# Reading a Binder's Contacts on Archaeal Gar1

A single histidine marks the site studied here. It lies in a strand of the target, next to a lysine, and a binder helix passes over it. Histidine can hydrogen-bond and can also stack against nonpolar groups, so what should sit opposite it?

The target is Gar1 from Archaeoglobi, a protein of the H/ACA RNA-protein complex, which modifies RNA. The binder is a small helical protein of 84 residues. The structures are models, and every effect on binding described below comes from a computed judgement of the interface, not from a laboratory test. Whether any of these designs really binds is unknown.

Target sequence: MSRLRALGRVKHMSKTGMLVVALNPACIPKIGDKVVTRRNEHIGFVADIIGPVSSPYALVKPKDTEKIVLEELFVVKEYGGSGKGKGKGSREGSRKKGDRKGRRH

Starting binder: SPLPAGWFKTRFGPKAYLILFESMLADPDLSPKDRKIAEAIERVLEAVIEGDAEPKELKKLVDKAGPKVREVGEALLAVLMPPQ

A model of the two together, with the target as the first chain:
């Protein structure tokens, strides 16, 4: 299962063809995050995070440098899929030497 | 993830600062004075990256700039010319 987290709007395109997106400082994406529109149209990937911590920018490498992107963008976040339980505990069954005590129980 | 020192450490190094100056130059409200200074900073920074100019030439330009250009320029200088 995946969900969309807000990224921001494109401020401009760099000379090297990167989309420059102003970020909310509380919502910093990871490098490599997939960038989409609200309708899940694939725009590109997060290549870098730059600027001051209080006013950061993402650099997004677009799939299509000729496309003008005017709408709010999002990053795709994965939860690890349905059916994934809580983290696996180790099975204790045994032994030891080591540590047991007692009974238990 | 963010660095606690107030600016992200970019994977692109000084080249990321070229992009920040491009962002300021894309602002129609940037003053004519600051526009000229930011354009000069871009040119000199390109030369510094190529080894054709000294970082101290950037300092002269940054020191003349208004607050927006100066803020970005001072962060760039801290990377290129750390205090002695």
């Amino acid at each position: 299962m995946s969900r969309l987290r807000a990224l921001g709007r494109v401020k401009h395109m760099s000379k090297t063809g990167m989309l420059v997106v102003a970020l909310n400082p509380a919502c910093i994406p990871k490098i490599g995050d997939k960038v989409v529109t609200r309708r899940n149209e694939h725009i590109g990937f997060v290549a870098d995070i730059i600027g001051p911590v209080s006013s950061p920018y993402a650099l997004v490498k677009p799939k299509d440098t000729e496309k003008i992107v005017l709408e709010e963008l999002f990053v795709v976040k994965e939860y690890g899929g349905s059916g994934k339980g809580k983290g696996k505990g180790s099975r204790e069954g045994s032994r030891k030497k080591g540590d047991r005590k007692g009974r238990r129980h | 993830s963010p660095l606690p020192a107030g600016w992200f450490k970019t994977r692109f190094g000084p080249k990321a600062y070229l992009i920040l100056f491009e962002s300021m130059l894309a602002d129609p409200d940037l003053s004519p004075k600051d526009r000229k200074i930011a354009e000069a900073i871009e040119r000199v920074l390109e030369a510094v990256i190529e080894g054709d100019a000294e970082p101290k030439e950037l300092k002269k330009l940054v020191d003349k700039a208004g607050p927006k250009v100066r803020e970005v320029g001072e962060a760039l200088l801290a990377v290129l010319m750390p205090p002695q």

In the starting model, a binder loop from G6 to F12 runs along the target's D48, I49, I50, G51, P52 and V53. The first binder helix then crosses I50 and L59 and reaches S14, K15 and H12. Each step below changes the running best, which at first is this starting binder.

## The far helix and the strand at H12

Step 1. V79 sits in the binder's fourth helix and has no steady contact with the target. What does the substitution V79M do?

Result: the modelled interaction is essentially unchanged, and the running best stays as it was. M79 makes no steady contact either. Swapping one nonpolar side chain for another away from the interface probably gives the target little to respond to.

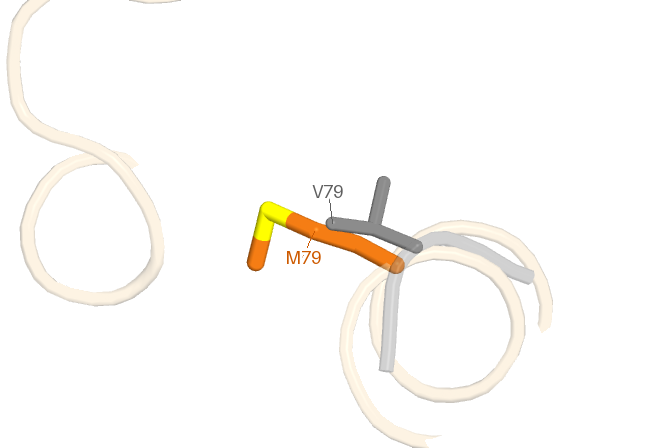
V79M on the binder, with the old side chain in gray and the new one in orange; no target residue, which would be blue, is close enough to be drawn. Throughout, dashed lines are the polar contacts of just the one model drawn; the text counts only contacts that most of the models share.

Step 2. S23, in the first helix, lies against the target's H12 and hydrogen-bonds to it through its backbone. E42, in the second helix, only grazes K15. What happens with S23P and E42T together?

Result: the design ranks far lower, so neither substitution is kept. The model no longer settles on a reliable placement, so there are no new contacts to interpret. Proline has no backbone N-H and fits poorly inside a helix, which may contribute, but this step alone cannot separate the two changes.

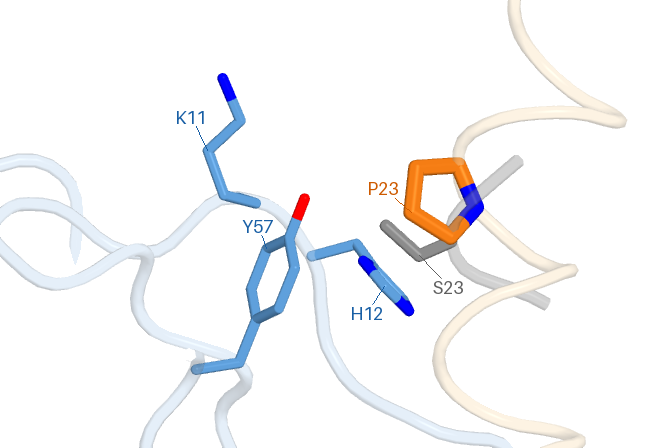
S23P on the binder, near the target's K11, H12 and Y57.

Step 3. F12, at the end of the binder's loop, rests on the target's M18, D48 and L59. Can it become leucine, F12L, while E42 becomes valine, E42V?

Result: the ranking hardly moves, and the running best is retained. L12 keeps only light contact with D48 and L59, V42 has no steady contact, and the side chain of E22 loses its hydrogen bond to the backbone of K15. These losses would suggest a weaker interaction, so the contacts do not explain the level result.

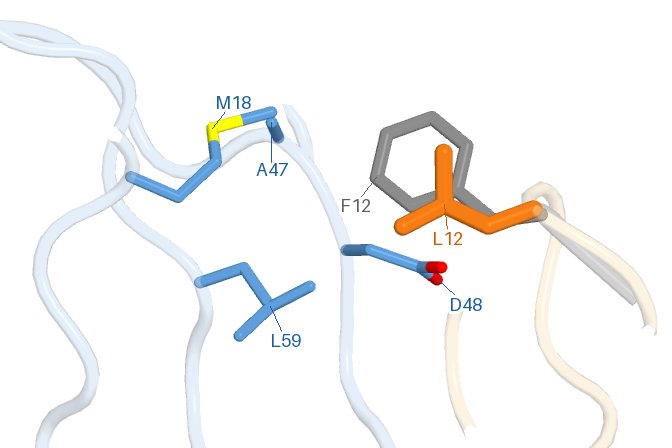
F12L on the binder, near the target's M18, A47, D48 and L59.

Step 4. What if E42, with its slight contact to K15, is changed alone, as E42T?

Result: there is no real change, and E42 stays. T42 has no steady contact, E22 again loses its bond to the backbone of K15, and S23 no longer rests on H12. Because E42T alone costs so little, the large drop seen with S23P and E42T more likely traces to the proline.

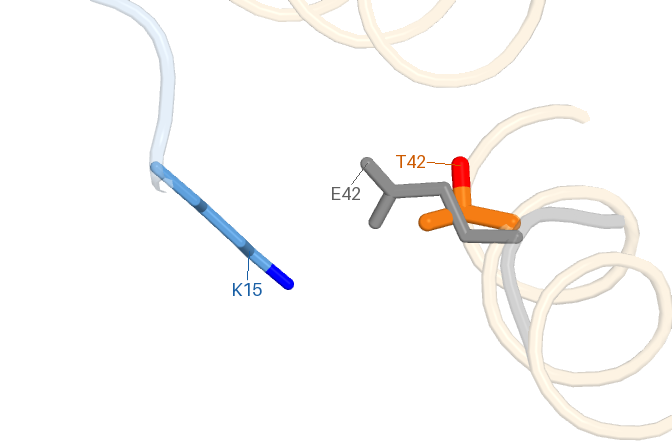
E42T on the binder, near the target's K15.

## The loop at G51 to V53 and the corner at K15

Step 5. W7 covers the target's G51 and P52, and L20, in the first helix, touches I50, G51 and Y57. What do W7M and L20N do together?

Result: the design ranks about level with the running best, which is not replaced. The binder now sits in a different pose, where M7 has no steady contact and N20 touches V53. Since the whole arrangement has changed, this says little about what either position needs in the original pose.

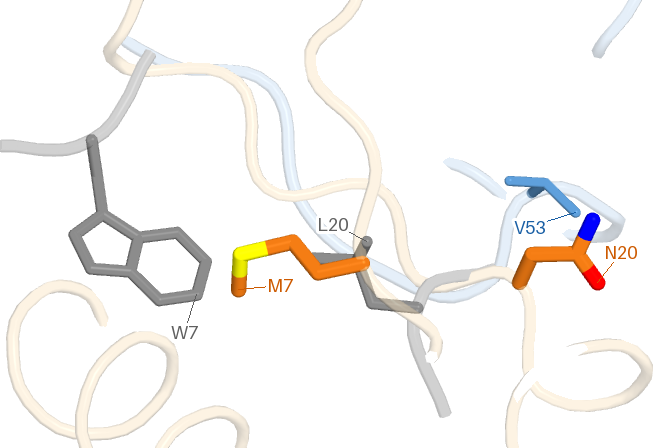
W7M and L20N, with the old binder laid onto the new pose, near the target's V53.

Step 6. E22 lies against S14 and K15, and its side chain hydrogen-bonds to the backbone of K15. What does the nonpolar substitution E22I do?

Result: the modelled interaction becomes far weaker, and E22 is retained. No dependable placement emerges, so the new contacts cannot be read. A likely reason is that isoleucine offers neither a negative charge near the positive K15 nor a side-chain hydrogen bond.

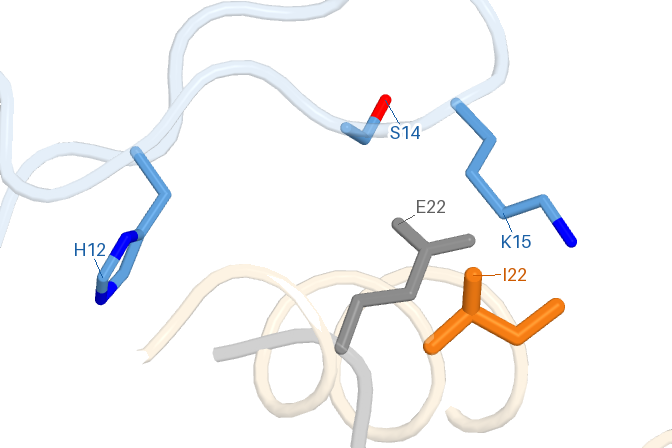
E22I on the binder, near the target's H12, S14 and K15.

Step 7. F8 reaches the most target residues of any in the loop: I28, I49, I50, P52, V53 and P56. Its backbone also pairs with that of G51. Does F8M keep enough of this?

Result: the design ranks about the same, and F8 remains in the running best. M8 touches I49, I50, G51 and V53, and the backbone bond to G51 survives. Methionine is also large and nonpolar, which probably lets it stand in for the aromatic ring.

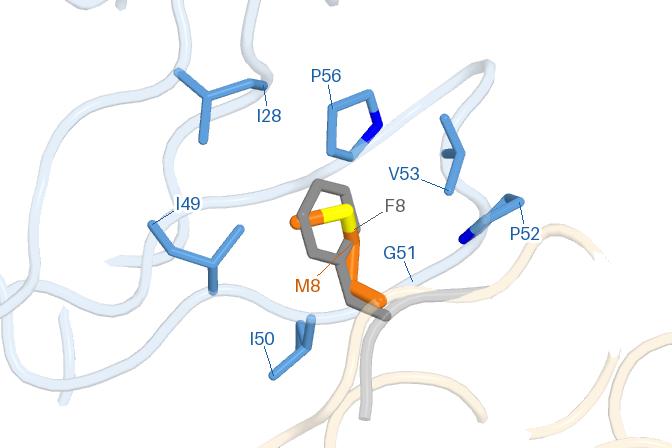
F8M on the binder, near the target's I28, I49, I50, G51, P52, V53 and P56.

## H12 revisited, and the loop along D48

Step 8. S23 rests on H12 and bonds to it through its backbone. What does S23T do, adding one methyl group while keeping the hydroxyl?

Result: the modelled interaction gets much stronger, and T23 is carried forward in a new running best. T23 hydrogen-bonds to H12, stays against it and also touches Y57. The added methyl probably supplies nonpolar contact without giving up the polar group.

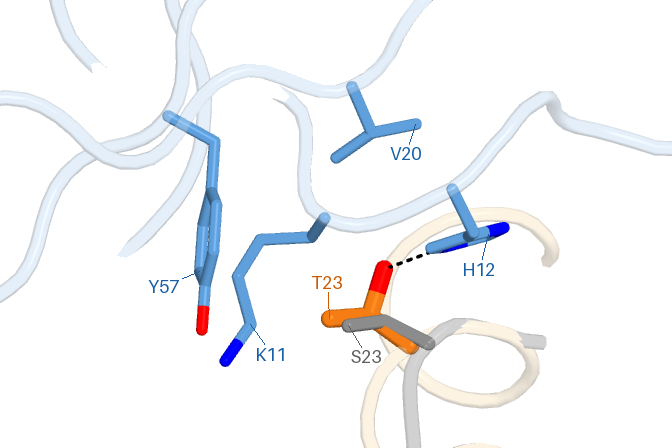
S23T on the binder, near the target's K11, H12, V20 and Y57.

Step 9. F8 still spans the nonpolar patch from I28 to P56, while its neighbor K9 only brushes D48 and I49. What follows from F8Q and K9I together?

Result: the design ranks lower, and both substitutions are dropped. Q8 keeps the backbone bond to G51 but loses the side-chain contacts, I9 has no steady contact, and E22 moves off S14. Polar glutamine is a poor match for a nonpolar patch, a plausible cause, though K9I may also play a part.

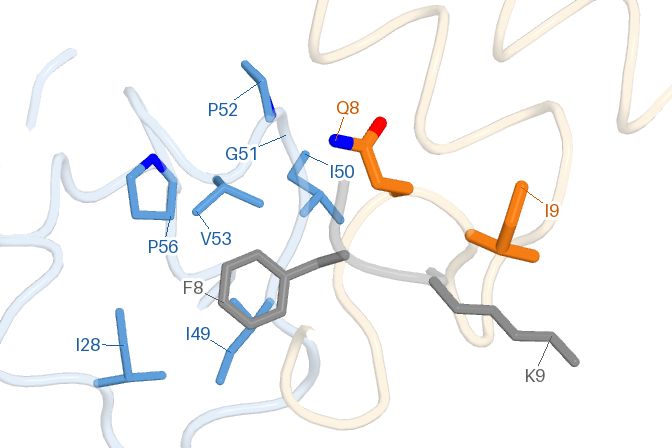
F8Q and K9I on the binder, near the target's I28, I49, I50, G51, P52, V53 and P56.

Step 10. F12 rests on M18, D48 and L59, and D27, just past the first helix, has no steady contact. What if both become glutamate, as F12E and D27E?

Result: the ranking is nearly identical, and the running best stands. E12 places a negative charge near the negative D48, while E27 forms a salt bridge with K11. The side chain of R11 also loses its bond to the backbone of A47. A gain at one site may be offsetting a loss at the other, but the pair cannot show this.

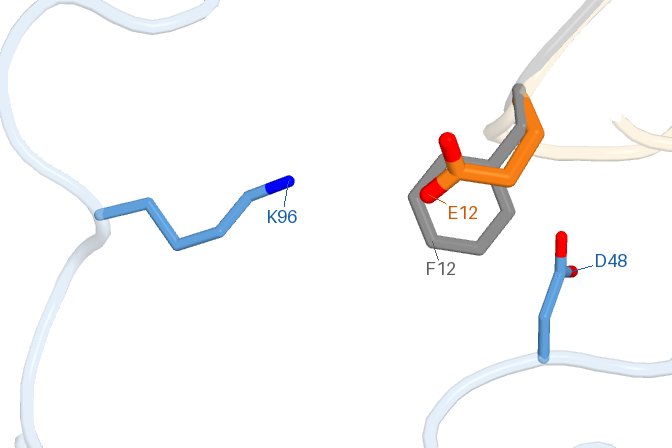
F12E, with the old binder laid onto the new pose, near the target's D48 and K96.

## The nonpolar patch around I50

Step 11. A16, in the first helix, sits against I50. Does the larger side chain of A16I help?

Result: the design ranks far lower, and A16 stays. I16 touches both I50 and L59, but F12 loses its contact with L59. The bulkier side chain probably crowds a place that suits a small one.

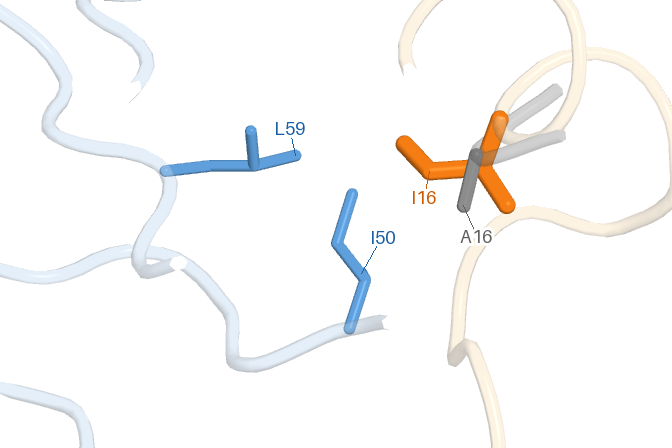
A16I on the binder, near the target's I50 and L59.

Step 12. L20 touches I50, G51 and Y57. Can methionine do the same work, as L20M?

Result: the modelled interaction gets weaker, so leucine is kept. M20 still meets I50 and G51 but not Y57, and A16 loses its contact with I50. The lost nonpolar contact is a reasonable explanation.

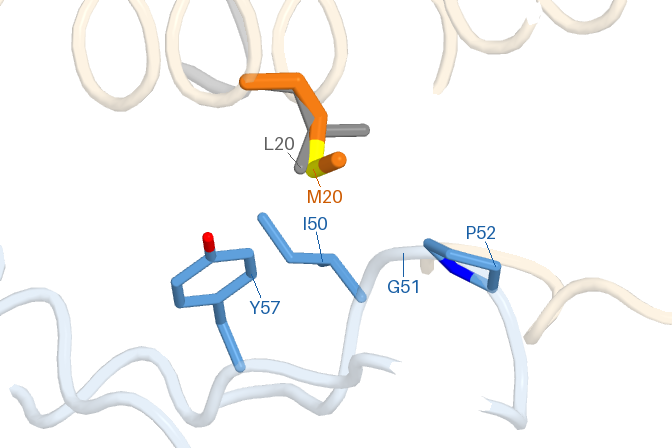
L20M on the binder, near the target's I50, G51, P52 and Y57.

Step 13. F8 covers the patch from I28 to P56, and F12 covers M18, D48 and L59. What do F8A and F12E do together?

Result: the design falls far below the running best, which is unchanged. A8 reaches only I49 and I50, and E12 has no steady contact. W7 leaves G51 and P52, and R11 loses its bond to the backbone of A47. E71 gains contact with P52 and a hydrogen bond to S54, which does not make up the difference. Less nonpolar surface probably hurts, but the two changes cannot be told apart.

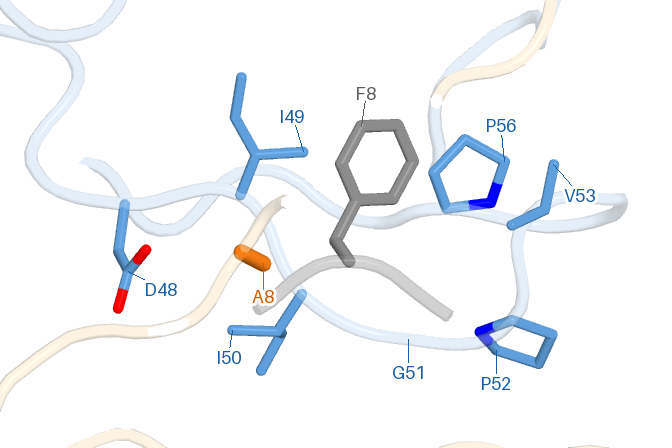
F8A on the binder, near the target's D48, I49, I50, G51, P52, V53 and P56.

## The edge at K11 and H12, and the ends of the loop

Step 14. A26 touches H12 in the starting model but has no steady contact in the running best, and neither does D27. What do A26V and D27E do together?

Result: the design ranks higher, and both V26 and E27 are carried forward. V26 rests on H12, and E27 forms a salt bridge with K11. A larger nonpolar side chain and a longer acidic one probably each reach further, but their shares of the gain are unknown.

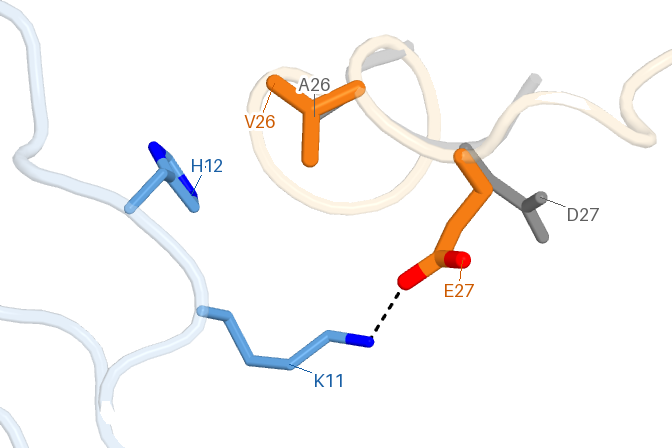
A26V and D27E on the binder, near the target's K11 and H12.

Step 15. F12 still rests on M18, D48 and L59. What does the rigid residue in F12P do?

Result: the modelled interaction gets weaker, and F12 stays. The pose shifts, and P12 has no steady contact. R11 loses its contact with I31 and its backbone bond to D48, and A16 leaves I50. Proline is smaller than phenylalanine and restricts the backbone, so either effect could disturb the loop.

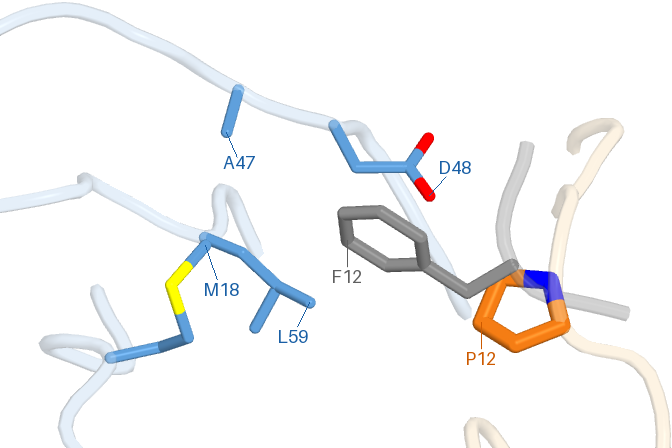
F12P on the binder, near the target's M18, A47, D48 and L59.

Step 16. I19 fills a space among S14, V20, I50 and L59, and E22 holds the K15 corner. What if they become I19S and E22F?

Result: the design ranks far lower, and neither is kept. The pose shifts, and S19 and F22 have no steady contact. F21 now touches G51, and M24 meets M18 and bonds to H12 through its backbone, but F12 loses all its contacts. Small, polar serine suits a nonpolar pocket poorly, and phenylalanine lacks glutamate's charge. Either could matter.

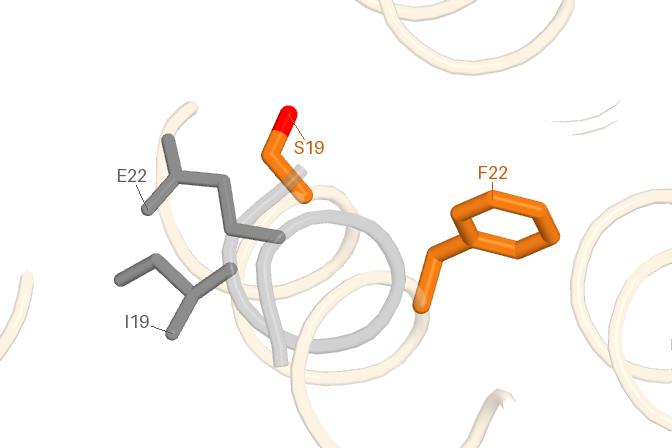
I19S and E22F, with the old binder laid onto the new pose; no target residue is close enough to be drawn.

Step 17. A5, near the start of the loop, has no steady contact. What does A5P do?

Result: the ranking stays level, and A5 is kept. P5 has no steady contact either, and E22 moves off S14. A position that does not meet the target probably has little direct influence on the interaction.

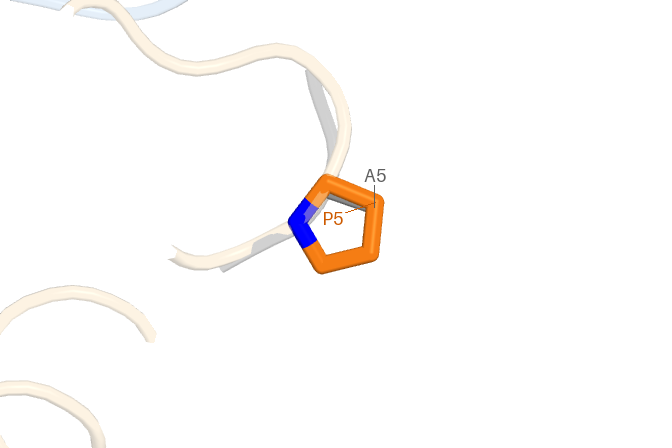
A5P on the binder; no target residue is close enough to be drawn.

## The overall best

The overall best is the starting binder with S23T, A26V and D27E. It is predicted to interact far more strongly than the start, and its modelled interface is confident.

Final binder: SPLPAGWFKTRFGPKAYLILFETMLVEPDLSPKDRKIAEAIERVLEAVIEGDAEPKELKKLVDKAGPKVREVGEALLAVLMPPQ

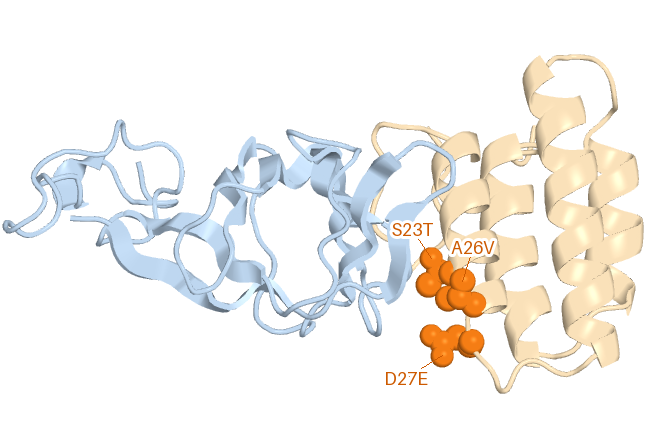
The whole final complex, with the target in pale blue, the binder in pale orange and the side chains that differ from the start as orange spheres.

## What this target wants from a binder

Around H12, the predictions favor threonine at binder position 23, which combines a hydroxyl with a small nonpolar group. Proline there coincides with a large loss. Valine at 26 and glutamate at 27 are favored as a pair, touching H12 and K11, but their separate value is untested.

At K15, the predictions favor keeping E22. Both nonpolar replacements rank far lower, although one came with I19S. The hydrogen bond to K15 cannot be the whole story, since it disappears in two designs that hold their rank.

The patch around I50 favors nonpolar side chains of fitted size: small A16, and L20 rather than methionine. I19 also fits this pattern, though it was changed only alongside E22.

Along the loop from G51 to V53, position 8 favors a large nonpolar side chain. Methionine serves about as well as phenylalanine, while glutamine and alanine appear only in weaker designs that carry a second change. Position 12 is more tolerant, but proline is disfavored, and an acid near D48 is a doubtful choice. W7 covers G51 and P52, but its own importance remains unresolved.

Positions 5, 42 and 79 have little or no contact with the target, and changing them brings no predicted gain. The predictions favor spending effort where the binder meets H12, K11 and the nonpolar patch, and avoiding bulk at 16, lost charge at 22 and proline at 12 or 23.